Fitting a minibinder to Asp f 15

The surface of Asp f 15 that this binder covers is mostly loop, with a few helical residues and a little strand. Like many protein surfaces, it mixes polar, charged and greasy side chains. The target is a fungal allergen, and the binder is an 84-residue helical miniprotein. Every structure and binding effect here comes from computation, not measurement.

Target sequence: MKLNPLHTTSSLLALLLSFSPSATTLAAAAAAAGNTTATTLATFDTAYDDASLSLSTVTCSNGENGLVTKGYNTIGDLPTKNVGGSLTIKGWNDPNCGACYSLSYKNETVYVLAIDVAISQFNVAQKVLDQLTHGHAQEFGSVEVEYEKVDGEKCGL

Starting binder: DEIEEALKILKEKYGDKAENVYEKYKDKISEEAAKAVLVLVAELVEQGKTPEEIMTAANLVRALFIKEDKVRYFVKDINEIVNQ

Each mutant carries one replacement in the binder and is compared with the parent, meaning the best design up to that point.

1. Q: True or false: with N59F, in helix 4, the binder is no longer predicted to bind as well as the starting design. A: False; it is predicted to bind far better. The starting design has no convincing docked position, whereas the mutant settles with F59 against the target's V58, T59 and W92. A large nonpolar ring suits valine and tryptophan neighbors, and it plausibly reaches surface that the short asparagine cannot. This mutant becomes the parent.

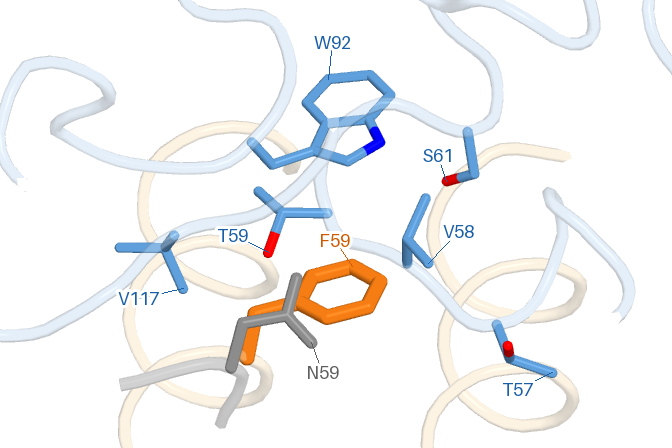
N59F near the target's V58, T59 and W92, with the old side chain in gray, the new one in orange and target residues in blue. Dashes in these pictures mark polar contacts in a single prediction; only those that persist from model to model count as bonds in the text.

2. Q: Does R62Y, one turn along helix 4, improve predicted recognition of the target? A: No, it becomes far worse. The parent's R62 forms a salt bridge with the target's D116, and with tyrosine there the binder has no reliable placement. Tyrosine cannot supply a positive charge, so the lost pairing is the likely cause. R62 stays.

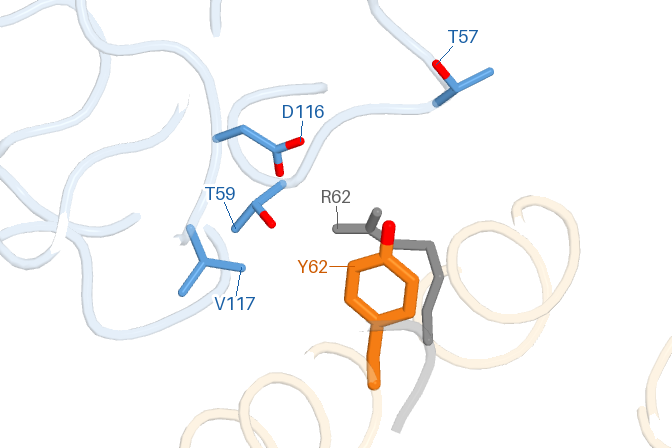
R62Y beside the target's T57, T59, D116 and V117.

3. Q: Up, down or flat: predicted binding after R72E, in helix 5? A: Down, by a lot. R72 pairs with the target's D45 and rests against its T57. Glutamate would put one negative charge next to another, which probably explains why no dependable complex emerges. The parent keeps R72.

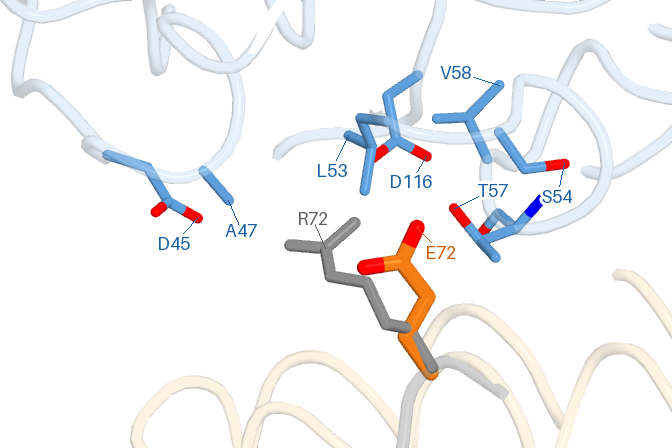
R72E, with the mutant laid onto the earlier design's pose, near the target's D45, T57 and D116.

4. Q: With F59Q, would the modelled binder hold the target more firmly? A: No, about as firmly as before. Of the target's V58, T59 and W92, glutamine keeps only T59. The binder shifts, and its N79 and N83 lose their contacts with the target's N62 and W92. The contacts do not explain why this costs so little, but an aromatic ring is evidently optional here. Perhaps what matters is reaching farther than asparagine. F59 remains.

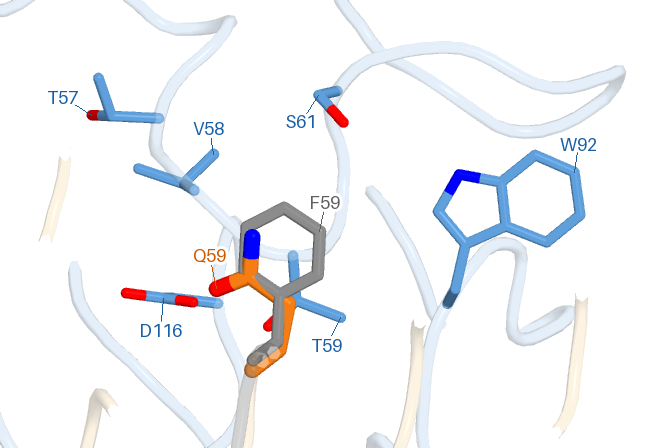
F59Q next to the target's V58, T59 and W92.

5. Q: Going by the predictions, is R72A something I'd regret ordering? A: Probably; modelled binding gets worse. Alanine still touches the target's T57 but cannot pair with its D45. The binder also moves, and its K76 comes off T57. The penalty is smaller than with glutamate, which fits the idea that removing an attraction hurts and adding a repulsion hurts more. The replacement is dropped.

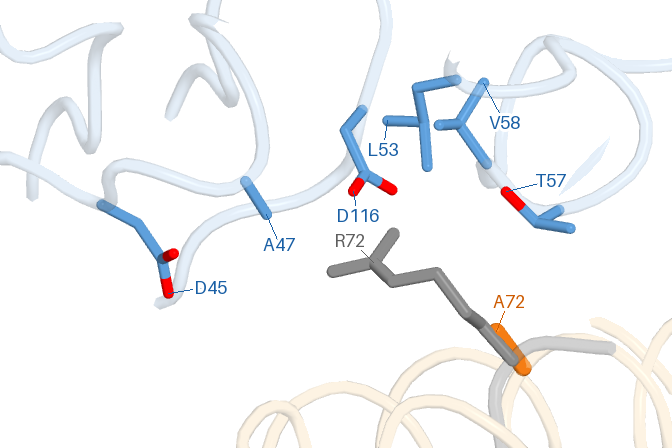
R72A near the target's D45, L53 and T57.

6. Q: Does the N79E mutant, altered in helix 5, gain or lose predicted affinity? A: It loses a great deal. The parent's N79 makes a hydrogen bond to the target's N62, while the mutant finds no trustworthy binding position. Glutamate is longer, charged and unable to donate a hydrogen bond, and any of these differences could spoil a close polar fit. N79 is kept.

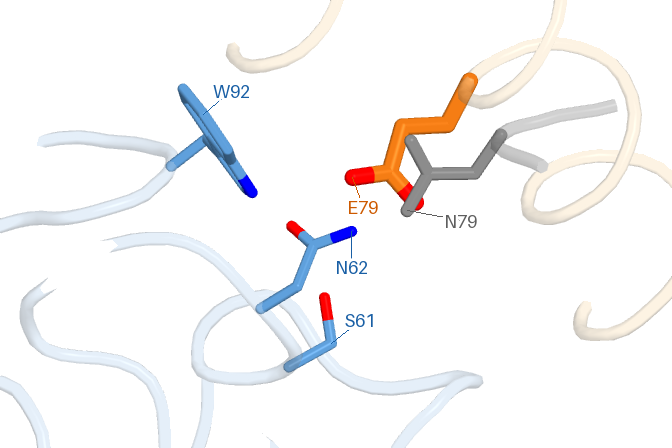
N79E beside the target's S61, N62 and W92.

7. Q: True or false: with A63W, in helix 4, predicted binding falls below the parent's. A: False; it rises far above. Alanine only grazes the target's I119, but tryptophan lies across A118, I119, Q121 and N123. Its broad ring suits a patch of nonpolar side chains and flat amides, and the newly covered surface appears to outweigh a lost contact between the binder's I66 and the target's D45. The new parent carries N59F and A63W.

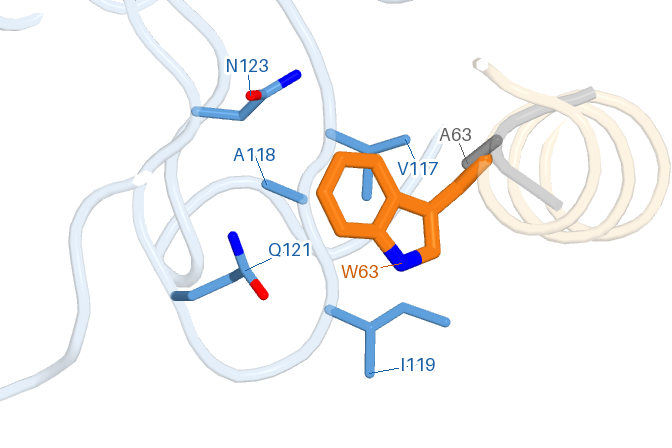
A63W with the target's A118, I119, Q121 and N123.

8. Q: With W63 now next door, does R62Y improve modelled recognition? A: No, it is again far worse. The salt bridge to the target's D116 disappears, the binder shifts, and tyrosine merely brushes the target's N123. The same result in two backgrounds suggests that the tryptophan's packing cannot stand in for this charge pair. The parent is unchanged.

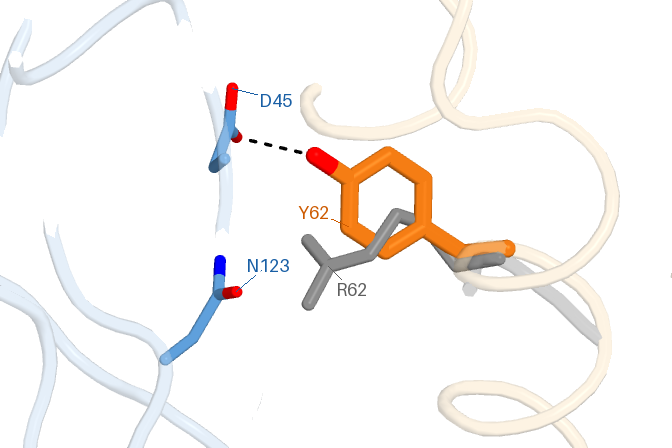
R62Y, with the old binder laid onto the new pose, near the target's D45 and N123.

9. Q: Up, down or flat: computed binding after R62K? A: Up. Lysine keeps the salt bridge to the target's D116, and the binder's L60 gains a contact with the target's V117. Both side chains are positive, so the slimmer lysine may simply fit better beside W63, though the contacts do not settle the reason. R62K joins N59F and A63W in the parent.

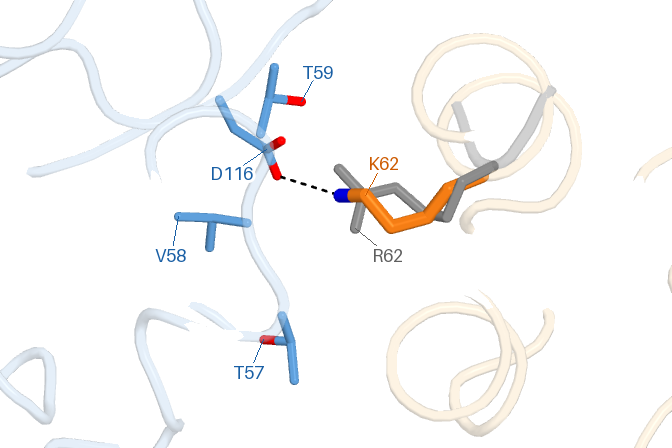
R62K, with the old binder laid onto the new pose, near the target's T57, T59 and D116.

10. Q: Had L60G been made in helix 4, would the predicted grip be firmer? A: No, it would be about the same. Leucine lies against the target's V117 and I119, while glycine makes no lasting contact. That greasy pairing looks useful but seems dispensable, which also makes it a doubtful explanation for the gain from R62K. L60 stays.

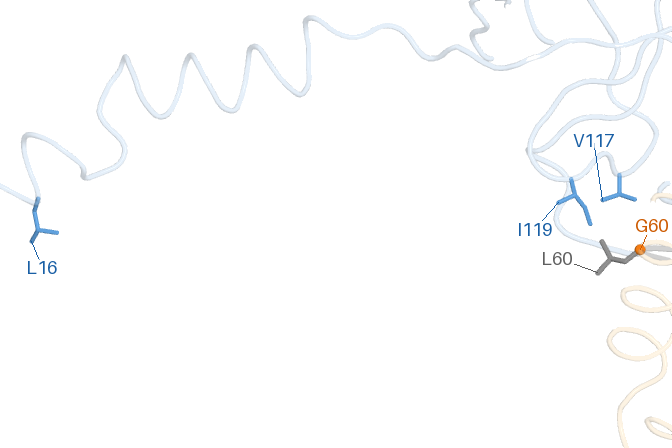
L60G near the target's L16, V117 and I119.

11. Q: Would I regret ordering W63G, as far as binding goes? A: Probably; predicted binding gets far worse. Glycine gives up all of tryptophan's packing against the target's A118, I119, Q121 and N123. It can also loosen a helix, but it is tolerated at binder position 60 in this same helix, so the missing ring is the likelier cause. W63 is retained.

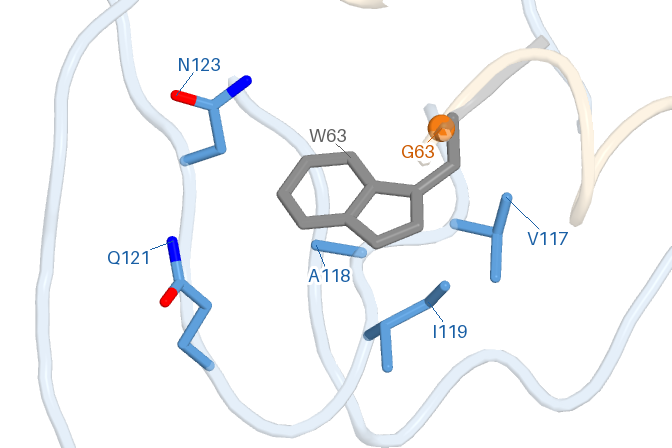
W63G beside the target's A118, I119, Q121 and N123.

12. Q: Tell me, does the E2V mutant, changed at the start of helix 1, gain or lose computed affinity? A: Neither; it is essentially unchanged. Neither glutamate nor valine makes steady contact with the target, so trading a charge for a nonpolar group seems to have nothing to act on. The parent keeps E2.

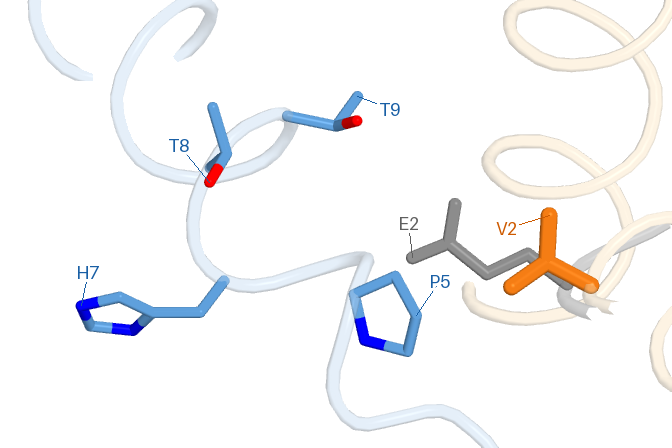
E2V with the target's P5, H7, T8 and T9.

13. Q: True or false: with I9Q, also in helix 1, the modelled binder holds on less well than the parent. A: False; it does about as well. Both side chains stay clear of any persistent contact with the target, which probably explains why a more polar residue makes no difference. I9 remains.

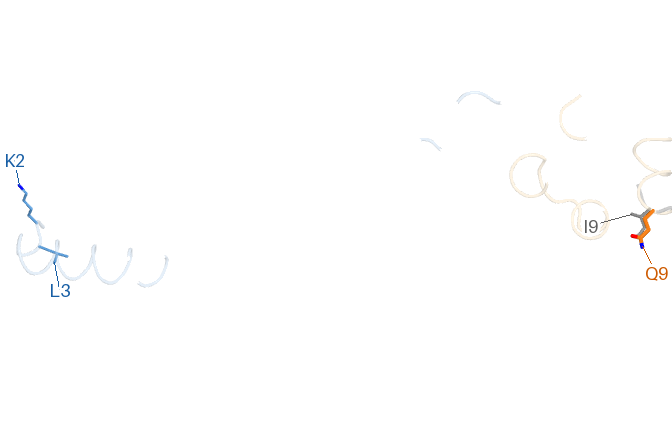
I9Q with the target's K2 and L3.

14. Q: Does N83H, near the end of helix 5, bring better predicted recognition? A: No; recognition is about the same. Histidine rests on the target's W92 just as asparagine does, and both offer a flat, polar group to its ring. The binder's N79, which in this parent bonds to the target's S61 as well as N62, loses the S61 bond at no apparent cost. N83 stays.

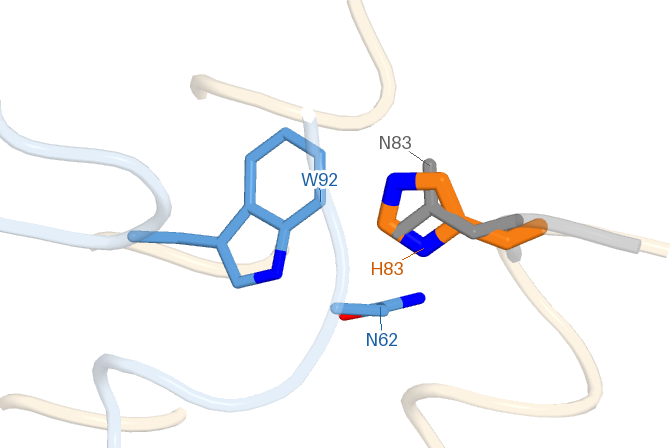
N83H next to the target's N62 and W92.

15. Q: Up, down or flat: modelled binding after L64F, in helix 4? A: Flat. Leucine hardly reaches the target's I119, and phenylalanine makes fuller contact with it, while the binder's L60 loses the target's V117. The changes may cancel, or this part of the patch may simply contribute little. The replacement is not carried forward.

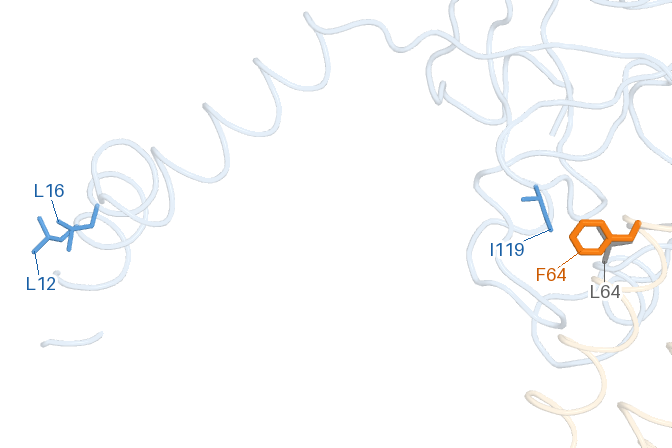
L64F near the target's L12, L16 and I119.

16. Q: With L60R, would the binder be expected to hold on more firmly? A: No, about as firmly as the parent. Arginine keeps the target's I119, trades V117 for F19, and forms a hydrogen bond to the backbone of the target's K90. The binder's N79 loses its bond to the target's S61. With leucine, glycine and arginine all faring alike, binder position 60 appears to matter little. L60 is kept.

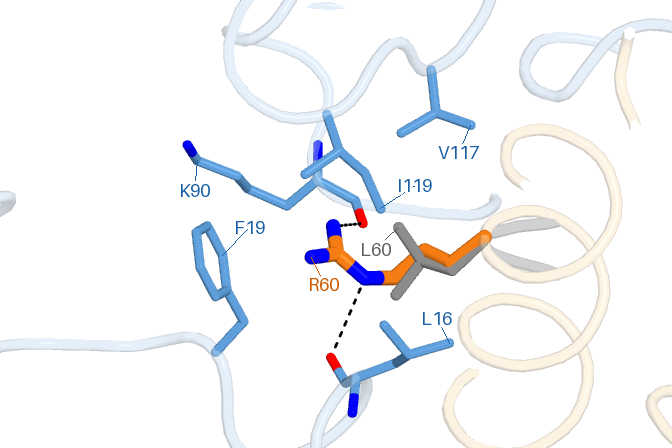
L60R among the target's F19, K90, V117 and I119.

17. Q: Is N79F an order I'd regret? A: Probably; computed binding becomes far worse. Phenylalanine lies against the target's N62 and W92 but cannot make asparagine's hydrogen bonds to S61 and N62, and the binder's N83 loses its contact with W92. Taken with N79E, this suggests that the site suits a compact, neutral side chain able to form hydrogen bonds. The parent stands.

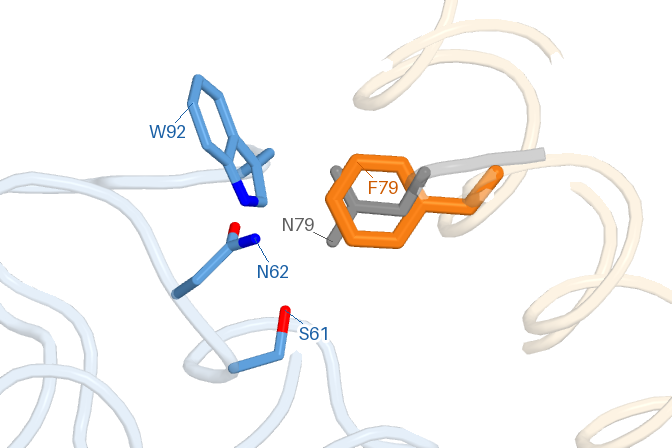
N79F beside the target's S61, N62 and W92.

The best design overall carries N59F, R62K and A63W. It is predicted to bind far better than the starting design, and its modelled interface is well defined.

Final binder: DEIEEALKILKEKYGDKAENVYEKYKDKISEEAAKAVLVLVAELVEQGKTPEEIMTAAFLVKWLFIKEDKVRYFVKDINEIVNQ

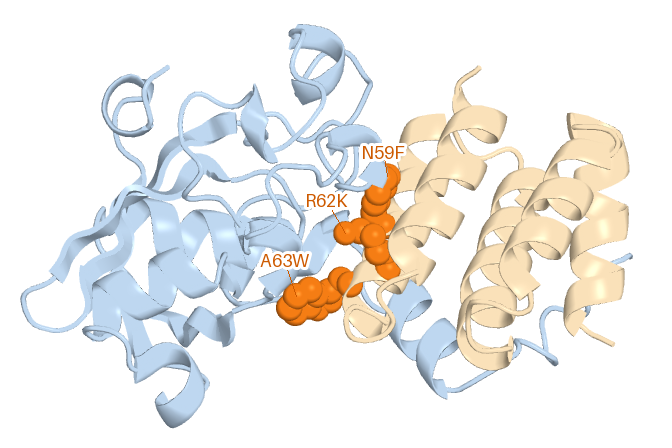
The whole final complex, with the target in pale blue, the binder in pale orange and the side chains that differ from the start as orange spheres.

So what does this target want? The predictions favor an interface built on binder helices 4 and 5, with a large aromatic side chain at position 63 covering the target's A118, I119, Q121 and N123. They favor positive charges facing two target aspartates: binder position 62 for D116, where lysine does better than arginine, and R72 for D45. At binder position 79 they favor asparagine, bonded to the target's S61 and N62. At binder position 59, phenylalanine against the target's V58, T59 and W92 does far better than asparagine, though glutamine serves about as well in the one background tested.

Around these anchors, the binder's E52, M55, T56 and N83 gather on the target's W92, and its Y73 and K76 lie on the target's T57. Of these, only N83 is varied here, and it accepts histidine. Binder positions 2, 9, 60 and 64 also tolerate the replacements tried, so an extra contact does not guarantee better predicted binding.

The predictions argue against removing either positive charge, facing the target's D45 with an acid, shrinking the binder's W63, or giving its position 79 a glutamate or a bulky ring.